The target is a SnoaL-like domain-containing protein from Actinomycetes: MVGFAGLWSRDGIIEFPFATANYPQRVEGRDAIENYLCDYPDLADVQTINDQTVHNTTDPDVVVVEFEVAGVVVRTGRPYQMRYIAVVTARDSEITRYRDYWSPQAAAEAFGGLEEFSAALISGESNA

The starting design is a 64-residue minibinder: MSKMIEKLIERFEELAKGPNKRLAKMELLVDEALFYIFNARSMSDEEIEEVYRKYLEALEKAEQ

The predicted pose of the binder on its target:
């Protein structure tokens, strides 16, 4: 996928600091990140991204982003609405680290419970 | 072109006009990354490429 590869450093990292034990704690490398993201739309059909606010930090290479995602959980048809915080480090217009903070409890509720959420994660994390 | 893509391209144009060049480039990168993370697999390659082209155009304008 042409545009996405240009956004990530070759050694870029996505981290999930609040994820449960059954979720990946991190994904390392541009290729691994691309593979991980290939399955994301199988979990949620995103309709809007709202309230995006970018906060500067004292480190010019680091910003904090707040945003809301709304859509539909694909497996159940349930409404999906979650707020995220991302701590993004970037240099030379390439992301080197993306720390993806979201509430596991809110995610579980969106999928209809913790067991449903865990089942969706296992399916979504299978490699294609 | 979907309404989400149209809104995103408008936002790229707005961000490119920001007075802080470094922040503008960071915000453009964040916007493009968030679009891809949440939407790219549901979009055609053509749509993804168009958004990326608009991102690059905005990035270049922000440098000016």
């Amino acid at each position: 996928m042409v545009g996405f590869a240009g956004l990530w450093s070759r050694d870029g990292i996505i981290e999930f600091p609040f994820a449960t034990a059954n979720y990946p704690q991190r994904v390392e490398g541009r290729d691994a990140i691309e593979n991980y993201l290939c399955d994301y739309p199988d979990l949620a059909d995103v309709q809007t991204i709202n309230d995006q606010t970018v906060h500067n930090t004292t480190d010019p290479d680091v910003v904090v982003v707040e945003f809301e995602v709304a859509g539909v959980v694909v497996r159940t048809g349930r409404p999906y609405q979650m707020r995220y915080i991302a701590v993004v480090t970037a240099r030379d217009s390439e992301i080197t680290r993306y720390r993806d903070y979201w509430s596991p409890q809110a995610a579980a509720e969106a999928f209809g419970g913790l067991e449903e959420f865990s089942a969706a994660l296992i399916s979504g994390e299978s490699n294609a | 072109m979907s309404k989400m893509i149209e809104k995103l391209i408008e936002r790229f144009e707005e961000l490119a006009k920001g007075p802080n060049k470094r922040l503008a480039k960071m915000e453009l990168l964040v916007d493009e990354a968030l679009f891809y993370i949440f939407n790219a697999r549901s979009m055609s390659d053509e749509e993804i490429e168009e958004v990326y082209r608009k991102y690059l155009e905005a990035l270049e304008k922000a440098e000016q």

The binder's second helix lies across the target's strands, meeting nonpolar V63, V65, F67 and V69 and the tyrosines Y84 and Y98. Its third helix meets the target's N-terminal loop, and its first reaches target Q47. All structures and binding changes here are computed, not measured in the lab. Each step makes a few swaps in the template, the best design so far.

## Step 1: Y36E and F38H

Versus the template, this variant is predicted to be a far weaker binder. Y36 rests on target F4, and F38 sits among target Y40, V46, I49, F67, V69 and Y84. Both become more polar, and no reliable pose emerges to show which matters.

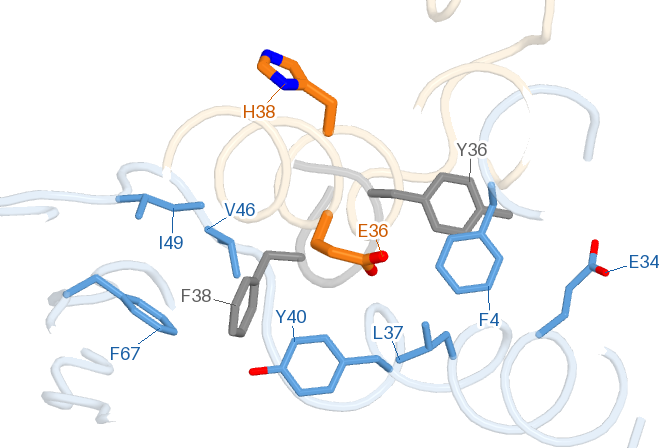
Y36E and F38H on the template's pose, with old side chains gray, new ones orange and target residues, including F4 and F67, blue. Only one of the repeated predictions is pictured each time, with dashes for its possible hydrogen bonds; the text goes by what most predictions agree on, which may be fewer bonds.

## Step 2: R22E and L23A

With these swaps, predicted binding stays about the same. R22 gives up a salt bridge to target D61 and a hydrogen bond to the P60 backbone, while position 23 leaves target N56. These contacts appear dispensable, and the template stays.

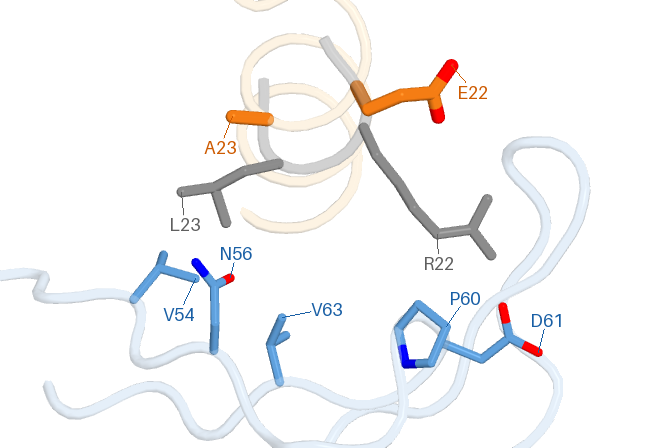
R22E and L23A near target N56, P60 and D61.

## Step 3: M4T, E27D and R41T

After these swaps, the binder shows a large predicted loss in affinity. M4 touches target Q47, E27 touches target V54, and R41 bonds to target D42 and the C38 backbone. The shorter replacements may fall short of those partners, but the pose is too uncertain to tell.

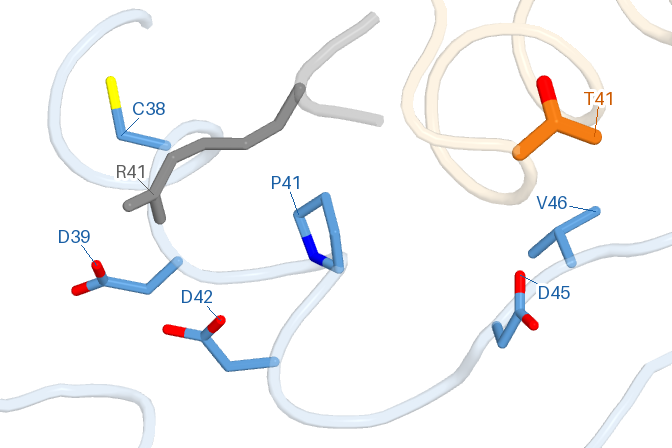
R41T on the template's pose, near target C38, P41 and D42.

## Step 4: Y36Q and N39V

This variant is predicted to be a far stronger binder, and becomes the template. Q36 keeps the contact with target F4, adds L7 and hydrogen-bonds to W8. V39, like the asparagine before it, only grazes target V46 and I49. An amide seems well suited to position 36, though valine may contribute by favoring the helix more than asparagine does.

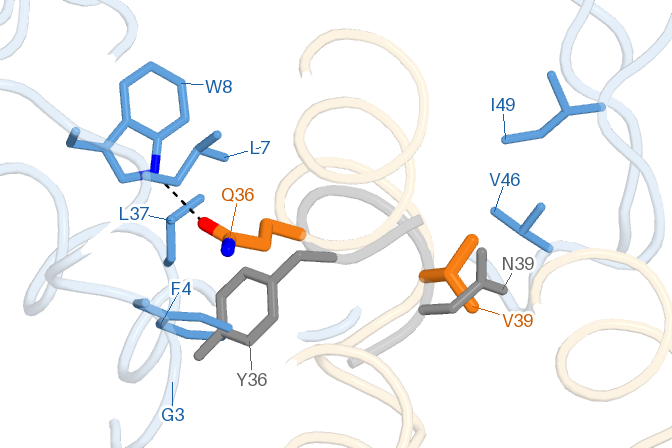
Y36Q and N39V with target F4, L7, W8, V46 and I49.

## Step 5: L29Q, E32D and F38L

Here the binder ends up binding far worse in the prediction, with no dependable pose. The swaps make L29 polar beside target S93, shorten E32 beside target L7, and remove the ring facing target F67, V69 and Y84. Any of these could loosen the helix's fit.

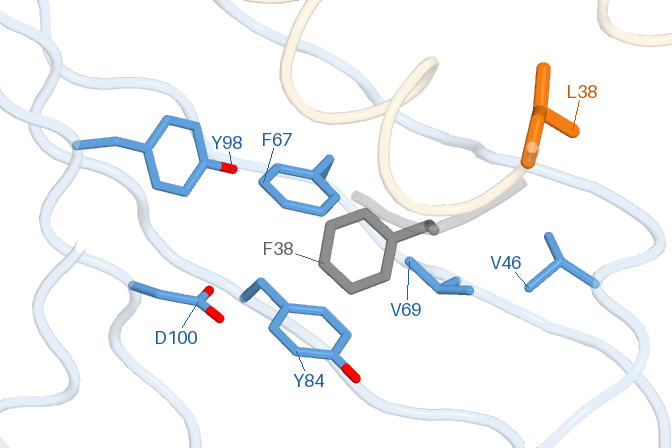
F38L on the template's pose, near target F67, V69 and Y84.

## Step 6: Q36I, A40E and Y52L

A large loss in affinity is predicted. I36 still touches target F4 and L7 but cannot hydrogen-bond to W8. E40 largely loses alanine's contact with target F4. L52 trades contacts with target G3 and G6, including a backbone hydrogen bond, for F4. Nonpolar packing alone apparently does not replace these interactions.

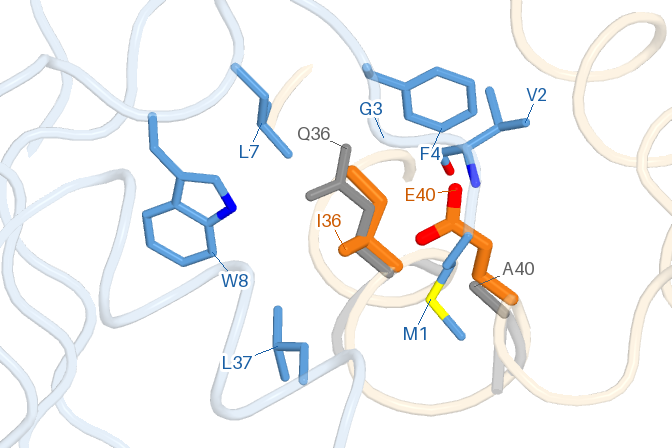
Q36I and A40E beside target F4, L7 and W8.

## Step 7: K25L and F38I

Versus the template, this is probably a far weaker binder, and its pose is unreliable. K25 only brushes target S93, so suspicion falls on F38I. Branched isoleucine may fit poorly where a flat ring meets target F67 and Y84.

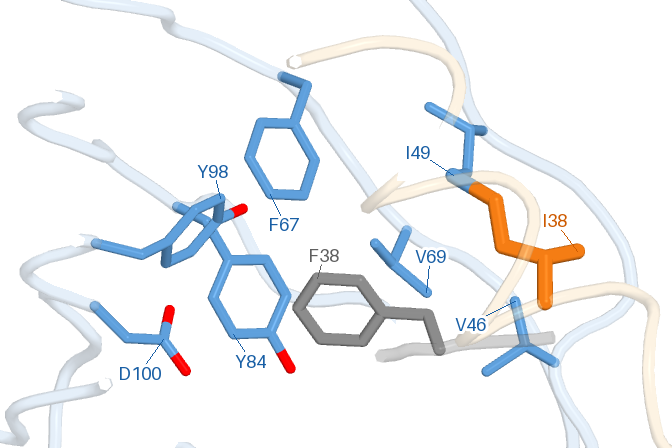
F38I near target F67, V69 and Y84.

## Step 8: E32L and F38H

With this pair, the binder is expected to bind better, and both swaps carry forward. L32 keeps target L7 and adds F4, putting a nonpolar side chain against nonpolar partners. H38 retains target F67, V69 and Y84. Histidine is thus tolerated here, which suggests that Y36E, or its pairing with F38H, caused the loss in step 1.

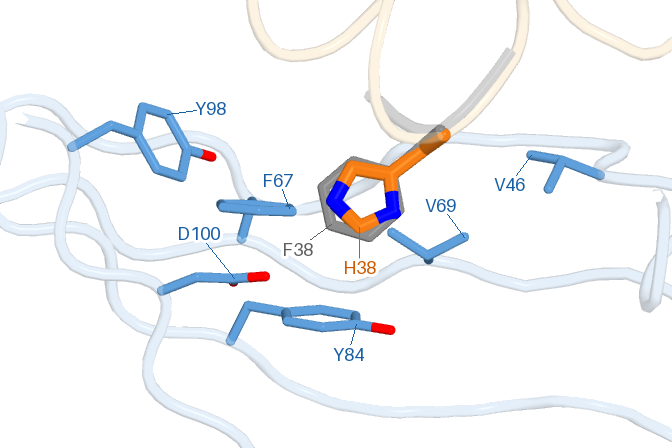
F38H against target F67, V69 and Y84.

## Step 9: L29N, L32I and A33P

These swaps bring a large predicted drop in affinity and leave the pose unresolved. In the template, L29 touches target L7, S93, E94 and I95, L32 touches F4 and L7, and A33 meets Y98. Proline probably disrupts the central helix, and asparagine would weaken nonpolar packing.

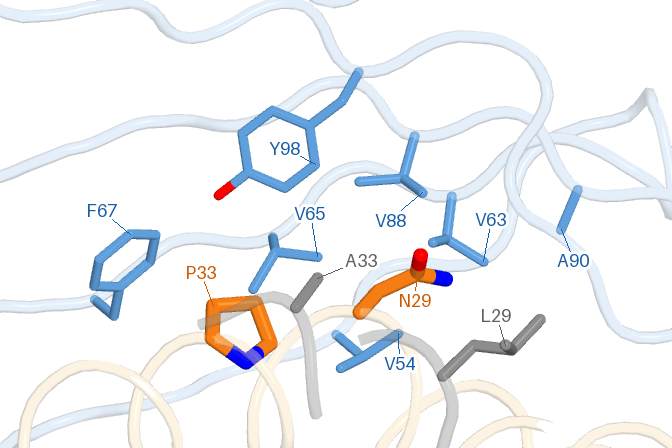
L29N and A33P on the template's pose, near target V65, A90 and Y98.

## Step 10: M4Y, I5V and Y55F

This variant is probably the stronger binder, and becomes the template. Y4 covers target T48 and I49, where methionine met V46 and T48. F55 rests on target A5, where tyrosine only skimmed G6. Position 5 has no lasting contact either way. Elsewhere, Q36 gains a hydrogen bond to the target's F4 backbone. The two rings plausibly help, though neither is tested alone.

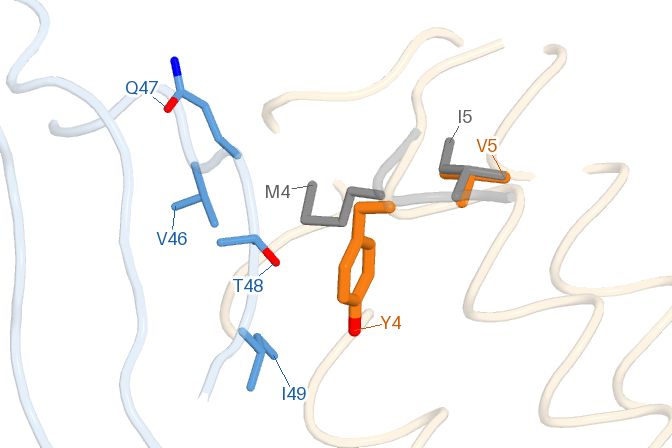
M4Y and I5V near target V46, T48 and I49.

## Step 11: K7R and R11K

The binder is expected to bind about as well as before, so the template stays. Both swaps preserve positive charge away from the main contacts: position 7 has no regular partner, and position 11 only grazes target Q52.

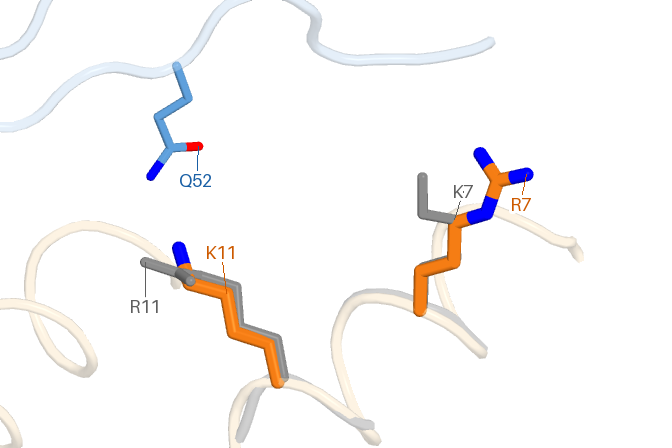
K7R and R11K with target Q52.

## Step 12: L29F and E63D

After these swaps, predicted affinity falls. F29 meets the same target residues as leucine: L7, S93 and I95. The shorter D63 loses the hydrogen bond to target S93, and binder L59 also leaves that residue. The ring's bulk may disturb this corner, but the contacts do not settle the cause.

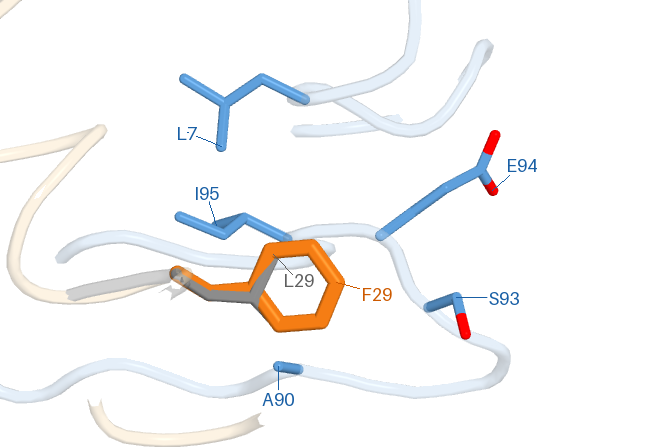
L29F among target L7, S93 and I95.

## Step 13: E49Q and F55L

Versus the template, this variant is predicted to bind far more weakly. Q49 keeps its contact with target V2. L55 leaves target A5 and scarcely reaches F4, while binder Y52 also loses its packing on A5. Removing the ring may unsettle the third helix against this loop.

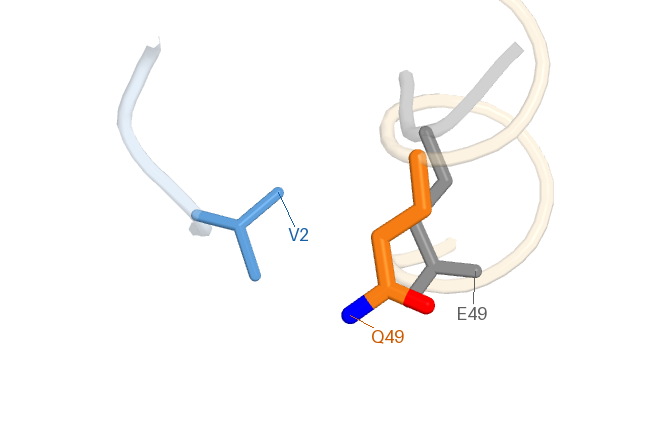
E49Q beside target V2.

## Step 14: Y4H and F55L

With these swaps, the modelled binder ends up far weaker. H4 keeps target I49 but loses T48, and L55 has no lasting contact. Binder Q36 and S42 lose hydrogen bonds to the target backbone. F55L is common to two large losses, making it the likelier cause.

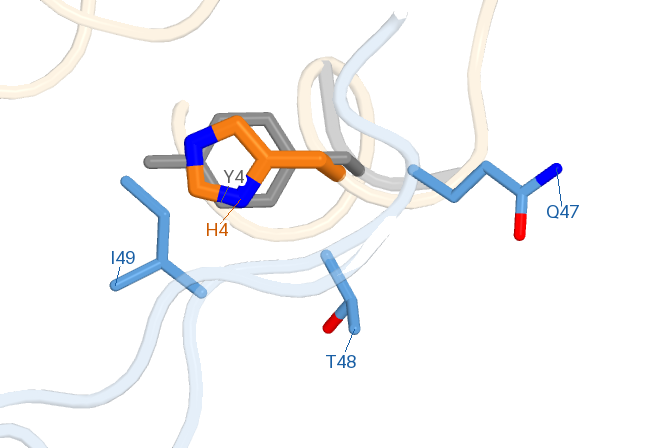
Y4H near target Q47, T48 and I49.

## Step 15: R41F and E49V

The prediction is a loss in affinity. F41 extends arginine's contact with target Y40 to D42 and V46, while V49 loses target V2. The added packing seems not to offset that loss or the removal of a positive charge near acidic target D42.

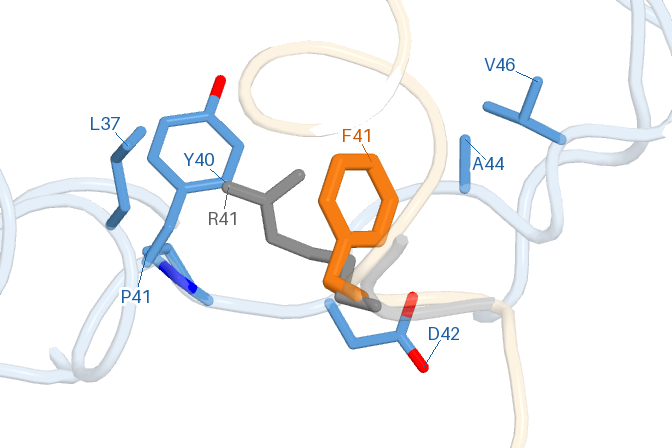
R41F near target Y40, D42 and V46.

## Step 16: F55Y and E63N

This variant is probably an equally good binder, and the template stays. Y55 leaves target A5, and N63 loses the hydrogen bond to target S93. Neither contact appears essential, which points toward L29F in step 12 and suggests that a ring at 55 matters more than its exact partner.

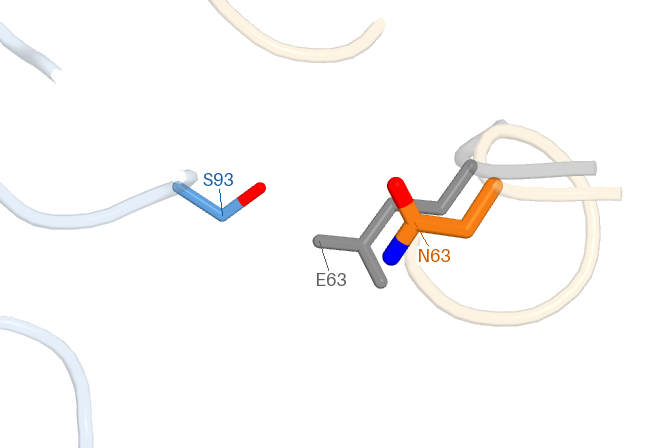
E63N beside target S93.

## What the target wants

The best design comes from step 10. It carries M4Y, I5V, E32L, Y36Q, F38H, N39V and Y55F, and is predicted to bind far better than the start, with a confidently modelled interface.

Its sequence is: MSKYVEKLIERFEELAKGPNKRLAKMELLVDLALFQIHVARSMSDEEIEEVYRKFLEALEKAEQ

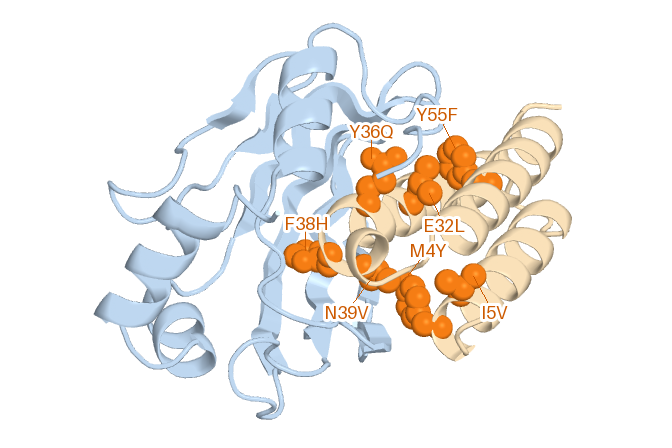
The final complex, with the target pale blue, the binder pale orange and side chains changed from the start as orange spheres.

The predictions favor an unbroken second helix with a largely nonpolar face: binder M26, L29, V30, A33, L34 and I37 against the target's strands and loops, and L32 against target L7. Position 36 does best with glutamine, which can hydrogen-bond to target W8 and the F4 backbone. Position 38 appears to need a flat ring, phenylalanine or histidine, against target F67, V69 and Y84.

On the flanking helices, the predictions favor binder Y4 over target T48 and I49, E49 and Y52 along the N-terminal loop, and an aromatic residue at 55. Binder positions 7, 11, 22, 23 and 63 look more forgiving.

They disfavor proline at 33, polar or bulkier residues at 29, glutamate or isoleucine at 36, aliphatic residues at 38 and leucine at 55. Each of these is tested alongside other swaps, so its individual effect remains an inference.